Student: How can a nanobody grip a surface that mixes greasy side chains with acidic ones? The target is a bacterial DUF4262 domain-containing protein.

Target sequence: METNERIVSRKIREDLRRYGWTVLSTVYHNVAFIHTLGLHWSYQHPDFEVLGLPEALGTALLNELAQRVKNGQRVRSGDLLEDVAEDVALWVTANPLDPEGTPLLNGRLRIIWPDNDGRYPWDADCEPCSRTQLLFPDSTMPNREELEAQALSQFALPT

Starting nanobody: EVQLVESGGGLVQAGGSLRLFCAASGFTLSKYWMAWLRQAPGKRREWVALILGPRGKSYADSVKDRFTISRDNAKNTVSLQMNSLKPEDTAIYFCARVRLINVDLWGQGTQVTVSS

In silico complex, binder last:
């Protein structure tokens, strides 16, 4: 009888062979964590990650970005991606913080997405659903409000 | 006027194929996240397939490897190729424009009926 671990392992191998990457997702405390695997080996590019989007949306987003990497585009920390969808600009960062304010140096690029009014997690009045992307994907998540406060201090950018 | 119009629904035998089309007017479809959703009788509307940009795609587990979403920028349409259809695929299929986590524009829907 085939286990879930074997099914996932076969998906990873087949996707890596066919595309050069795969997209994986985990749901923890109702926060979706979605990331690519394989861009480093296949295209010498950091993998992508995104938090807080529904699995379908996050998967489509990361597949689009990975395909752009396969086609030769390079994405770097600090980039603003304005050409993925009309009226949506995505920030890219390599250095998200853990709950204690220590940078997570995991070698991936996190995509930060705005709410429906174009506000980001560091903006006042950002919708709660967009602010969930400040949560870290580990299994020991602190209080959401504390995480958001800590992450907002990290993303307070100069004007 | 901004609208989405679906077509291509109908009656098909199990195991058959059908291709749905969604024509957008009043906006450039390729600049938006576009989706197909479906609603079977007595059930909630569920996500079927989503396309973002030229190549970003995702599918519900129940339709993976059977359905393919695609976009034709020249015709300003999105389509859903449905293969190996099953009776449980019977539903009204809706085209939708997605703005992050919300649908901000719905089509009228097209009926797909799969007979056994």
């Amino acid at each position: 009888m085939e286990t879930n671990e074997r099914i996932v392992s076969r998906k990873i191998r087949e996707d890596l062979r066919r595309y050069g990457w795969t997209v994986l997702s985990t749901v923890y405390h109702n926060v979706a964590f979605i990331h690519t695997l394989g861009l480093h080996w296949s295209y010498q590019h950091p993998d992508f990650e995104v938090l807080g989007l529904p699995e379908a949306l996050g998967t489509a987003l990361l597949n689009e970005l990975a395909q752009r990497v396969k086609n030769g585009q390079r994405v770097r920390s600090g980039d603003l991606l304005e050409d993925v969808a009309e009226d949506v600009a995505l920030w890219v960062t390599a250095n998200p913080l853990d709950p204690e304010g220590t940078p997570l140096l995991n070698g991936r690029l996190r995509i930060i997405w705005p709410d429906n009014d174009g506000r980001y997690p560091w903006d006042a009045d950002c919708e709660p659903c967009s602010r969930t992307q400040l949560l870290f994907p580990d299994s020991t998540m602190p209080n959401r409000e504390e995480l958001e406060a800590q992450a907002l201090s990290q993303f307070a950018l100069p004007t | 006027e901004v609208q989405l119009v679906e077509s291509g629904g109908g009656l098909v035998q199990a195991g058959g194929s059908l291709r749905l089309f969604c024509a957008a007017s009043g906006f450039t479809l390729s600049k938006y996240w576009m989706a197909w959703l479906r609603q079977a009788p007595g059930k909630r509307r569920e996500w079927v397939a989503l396309i973002l940009g030229p190549r970003g795609k995702s599918y519900a587990d129940s339709v993976k490897d059977r359905f393919t979403i695609s976009r034709d920028n020249a015709k300003n349409t999105v389509s859903l190729q449905m293969n190996s259809l099953k009776p449980e695929d019977t539903a009204i299929y809706f085209c939708a424009r997605v703005r992050l986590i919300n649908v901000d524009l719905w089509g009228q829907g097209t009926q797909v009926t799969v007979s056994s």

Tutor: It has to cover nonpolar groups while leaving polar ones a partner or access to water. Every structure and binding effect here is a model prediction, not an experimental finding. Numbering runs sequentially along each chain, with no antibody scheme.

Student: What does N102→H in the binder's CDR3 do?

Tutor: It is predicted to stabilize the complex. The starting nanobody has no reliable placement, whereas this mutant docks with H102 against the target's N116. The ring may offer more packing surface while staying polar. This becomes the working design.

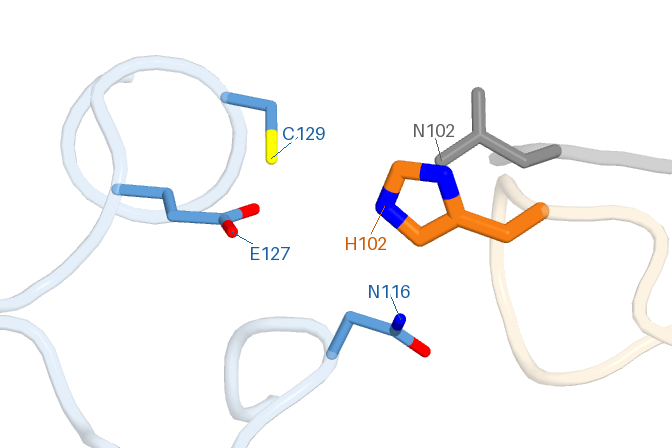
N102→H near target N116, E127 and C129, with the old side chain gray, the new one orange and target residues blue. Only one of the repeated predictions is pictured each time, with dashes for its possible hydrogen bonds; some don't hold up in repeat predictions, and the text doesn't count them.

Student: What about W33→L in CDR1 with S58→M in CDR2?

Tutor: Predicted affinity is far lower. In the working design, W33 covers target L57, V84 and A85 and hydrogen-bonds to V84's backbone, while S58 bonds to target A56's backbone. Neither replacement side chain can donate those bonds, and the docking becomes uncertain. Either change could be responsible.

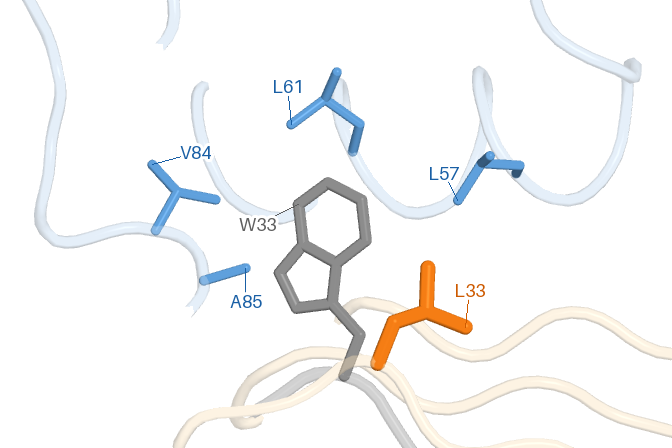
W33→L beside target L57, L61, V84 and A85.

Student: And L52→P with G53→A, both in CDR2?

Tutor: The calculation disfavors the pair. L52 rests on target A60 and L61, but proline only grazes A60, and alanine loses glycine's faint contact with target E64. Binder K31 also loses its backbone bond to target E86. Both changes restrict the backbone, so the loop may fit differently.

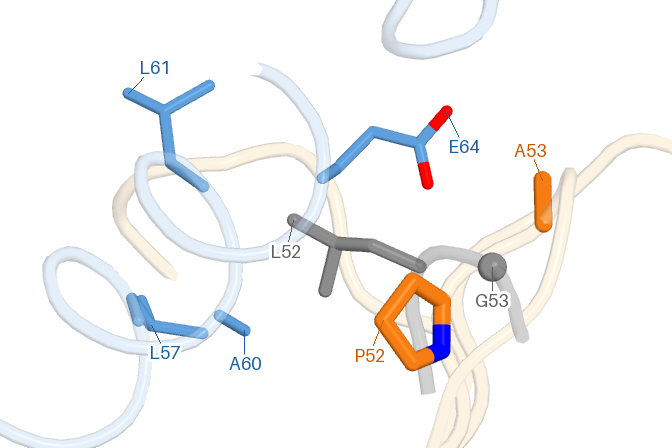
L52→P and G53→A near target L57, A60, L61 and E64.

Student: How does G56→F in the same loop fare?

Tutor: It is predicted to destabilize the complex greatly. Glycine just brushes target A60, N63 and E64, and with phenylalanine no dependable pose emerges. There may be no room for a ring.

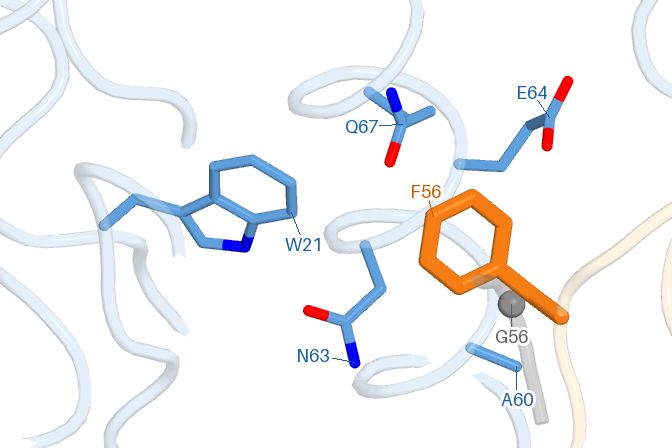
G56→F among target W21, A60, N63, E64 and Q67.

Student: What happens with I101→F in CDR3?

Tutor: Predicted affinity is lower. Isoleucine nestles against target P54 and C129, while the phenylalanine mutant cannot be placed with confidence. Both are hydrophobic, so shape or size probably matters.

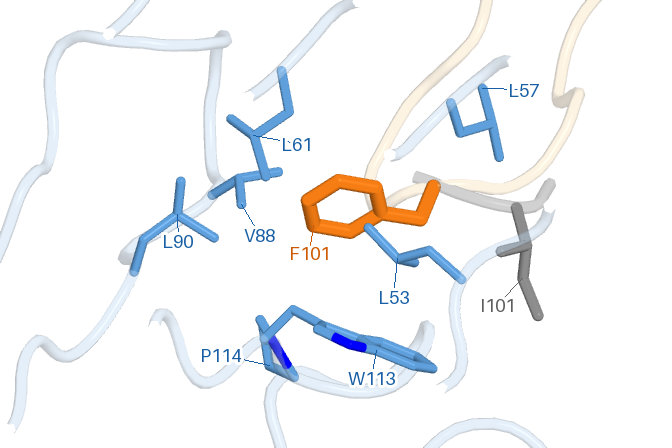
I101→F near target L53, L57, V88, W113 and P114.

Student: Suppose we combine K31→Y in CDR1 and L100→I in CDR3?

Tutor: That is strongly disfavored by the calculation. K31 lies against target E86, pairing backbone to backbone, and L100 sits on target V88, W113 and P114. The mutant has no clear docking. Losing a positive charge near an acid could hurt, as could moving leucine's branch point, but the two are not separated.

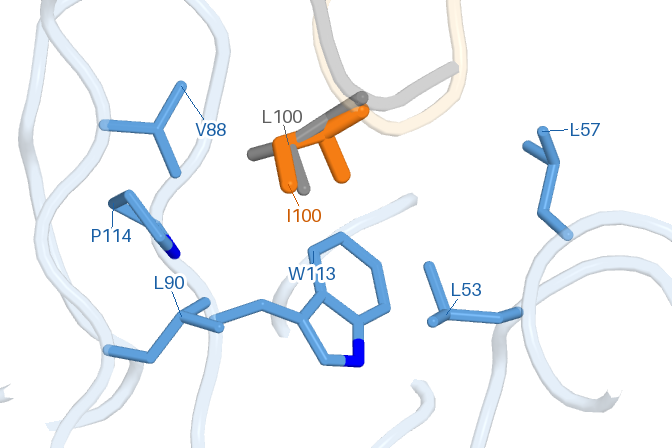
L100→I near target V88, L90, W113 and P114.

Student: What of W33→F together with R99→K in CDR3?

Tutor: Predicted affinity is higher. Phenylalanine keeps tryptophan's packing on target L57 and A85 but gives up V84 and its hydrogen bond. Lysine retains arginine's bond to the backbone of target N116 and adds packing on D87 and V88. Binder K57 also gains a backbone bond to target N63. The smaller side chains may let the loops settle better. Both changes enter the working design.

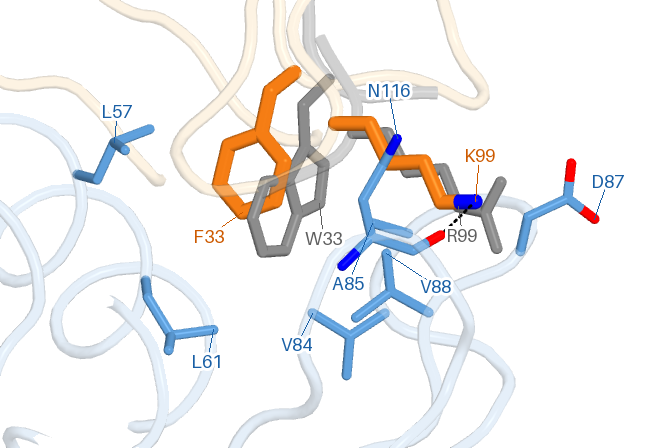
W33→F and R99→K with target L57, A85, D87, V88 and N116.

Student: Where does L52→Y take that design?

Tutor: To a much lower predicted affinity. Leucine now fits against target E64 and V84, and tyrosine leaves the pose unresolved. Its long, rigid ring may not suit that space.

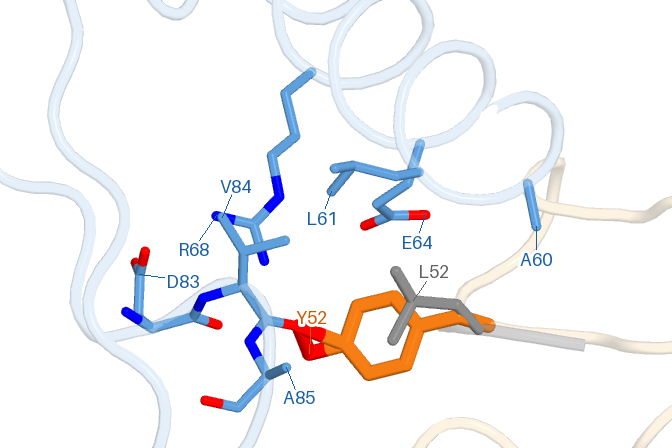
L52→Y near target L61, E64, V84 and A85.

Student: And G56→F on this newer background?

Tutor: The calculation strongly disfavors it. Glycine's light touch on target A60, N63 and E64 again gives way to uncertain docking, so the changes at 33 and 99 do not appear to make room.

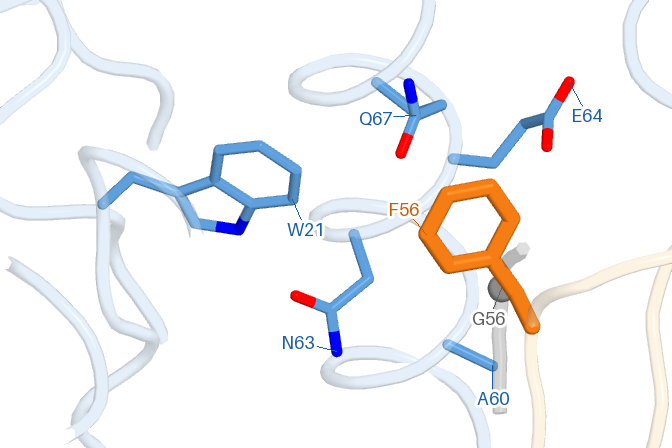
G56→F beside target A60, N63, E64 and Q67.

Student: What about K31→R with the reversal K99→R?

Tutor: Predicted affinity is essentially unchanged, so the working design stays. R31 keeps the backbone pairing and packing with target E86. R99 keeps the N116 bond and trades packing on target D87 and V88 for a bond to D87's backbone. Either basic residue seems acceptable at both positions. That hints that F33 drove the earlier gain, although these two changes could be cancelling.

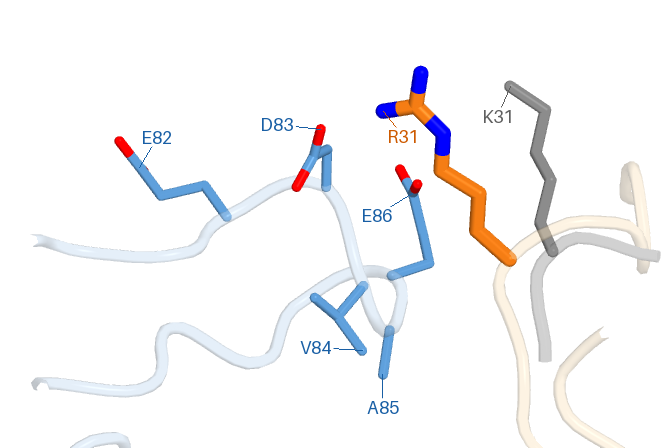
K31→R near target V84, A85 and E86.

Student: What does G56→T give?

Tutor: A large predicted destabilization. Where glycine skims target A60, N63 and E64, threonine yields no trustworthy pose. Since a modest polar side chain fares like a ring, the position probably needs glycine's tiny size or backbone freedom.

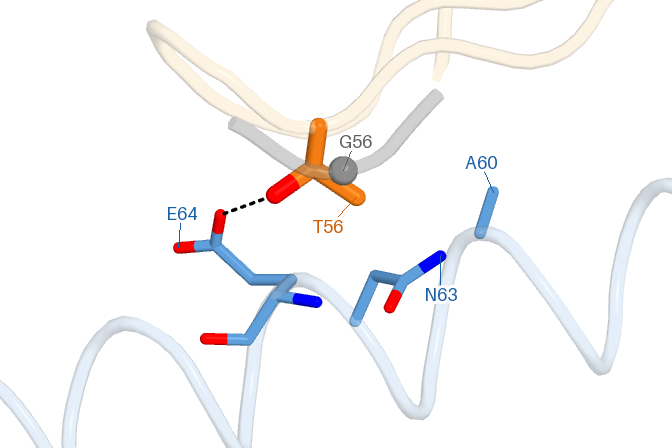
G56→T facing target A60, N63 and E64.

Student: How about F33→Y with S58→D?

Tutor: Predicted affinity falls sharply. F33 packs against target L57 and A85, and S58 touches target A56, T59 and A60 while bonding to A56's backbone. The mutant finds no settled position. A hydroxyl against nonpolar groups could be costly, and so could another acid facing this acidic target.

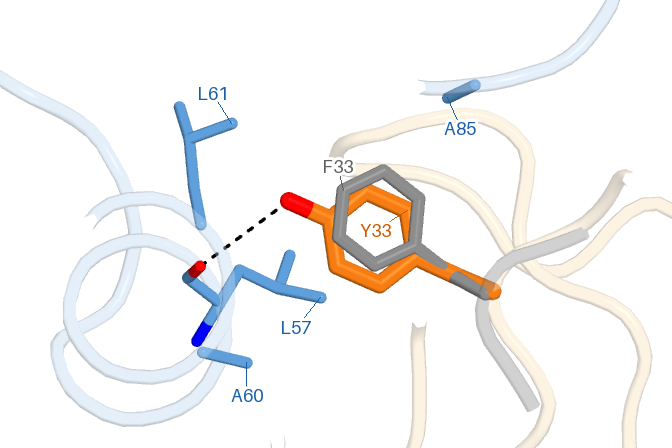
F33→Y near target L57, A60, L61 and A85.

Student: And L52→I with L100→F?

Tutor: Together they are predicted to destabilize the complex. Isoleucine keeps target E64 but exchanges V84 for A60 and L61. Phenylalanine keeps target V88 and W113, loses P114 and reaches L53, L61 and L90. Meanwhile binder K99 loses its N116 bond and I101 leaves target P54. The extra packing may come at the price of displacing neighbors.

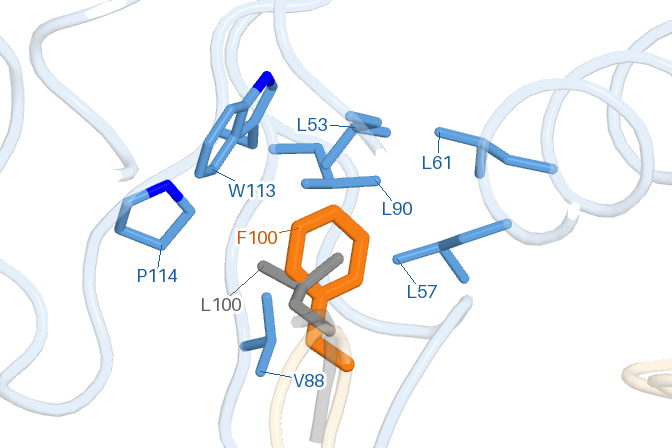
L100→F among target L53, L61, V88, L90 and W113.

Student: What does P54→A in the binder's CDR2 do?

Tutor: The calculation favors it. Proline hardly reaches target E64, whereas alanine hydrogen-bonds to it through the backbone. Proline has no backbone NH, so replacing it supplies a donor for the carboxylate, a likely reason for the gain. Binder L52 also picks up target A85. The working design takes on A54.

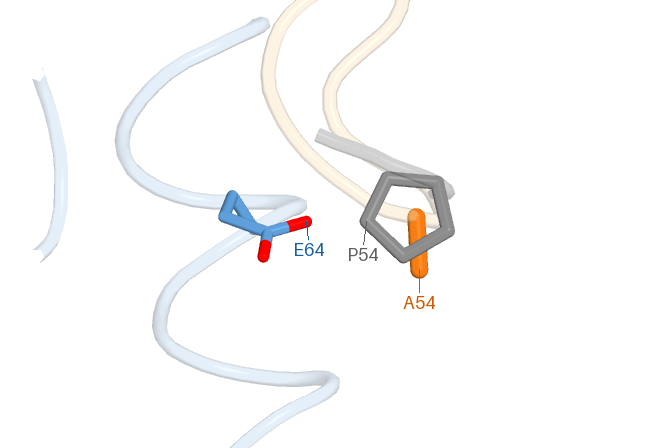
P54→A beside target E64.

Student: What about S58→G?

Tutor: Predicted affinity rises, and the change is kept. Serine's bond to target A56 disappears, and its packing on A56, T59 and A60 fades to a light touch. Elsewhere, binder R55 gains a hydrogen bond to target Q67 and K99 packs against target N116, though binder D61 approaches the like-charged target E55. The local contacts do not explain the gain; perhaps removing the side chain lets CDR2 sit better.

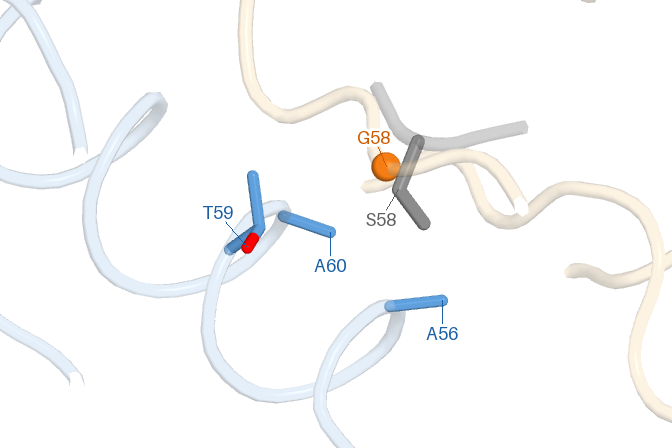
S58→G near target A56, T59 and A60.

Student: And G53→R?

Tutor: It is disfavored by the calculation. Glycine only brushes target E64, while arginine bonds to it through the backbone and packs against target V84. However, binder L52 loses V84 and A85, and F33 loses target L61. As may happen with alanine here, a side chain seems to disturb the neighboring fit.

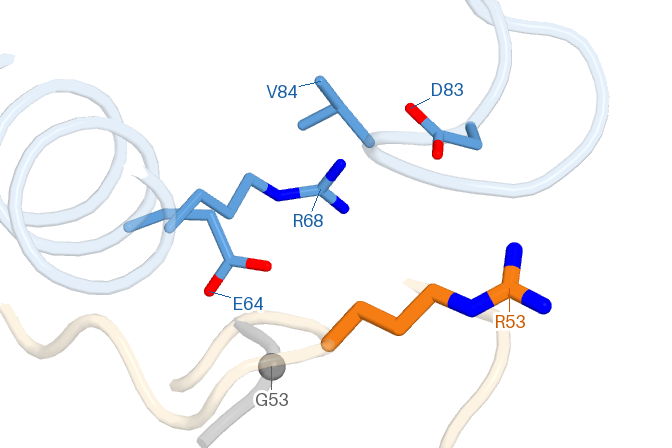
G53→R near target E64, R68, D83 and V84.

Student: Which design comes out best overall?

Tutor: The one carrying W33→F, P54→A, S58→G, R99→K and N102→H. The calculation favors it far above the start and places it confidently.

Final nanobody: EVQLVESGGGLVQAGGSLRLFCAASGFTLSKYFMAWLRQAPGKRREWVALILGARGKGYADSVKDRFTISRDNAKNTVSLQMNSLKPEDTAIYFCARVKLIHVDLWGQGTQVTVSS

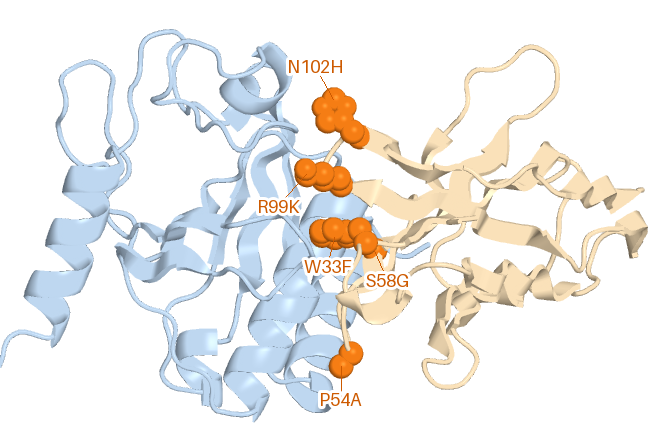
The final complex, with the target pale blue, the binder pale orange and side chains that differ from the start as orange spheres.

Student: So what does this target want from a binder?

Tutor: The predictions favor well-fitted hydrophobic side chains on its nonpolar surface. Binder F33 and L52 share target L61 and A85, with F33 also covering L57, while L100 and I101 meet around target W113.

On the polar parts, they favor backbone donors at binder 54 to 56 for target E64, with R55 reaching target Y19, W21 and Q67. Lysine or arginine suits binder 31, beside target E86, and 99, beside target D87 and N116. Histidine suits 102, where it now packs against target N116 and hydrogen-bonds to E127. Glycine is preferred at binder 53, 56 and 58, even at the cost of a hydrogen bond at 58.

The predictions argue against proline at binder 54, side chains at 56, arginine at 53 and aromatic rings at 52 or 101. The other disfavored changes come in pairs, so their individual costs remain uncertain. Above all, the calculation favors keeping the existing packing intact over adding contacts at one position.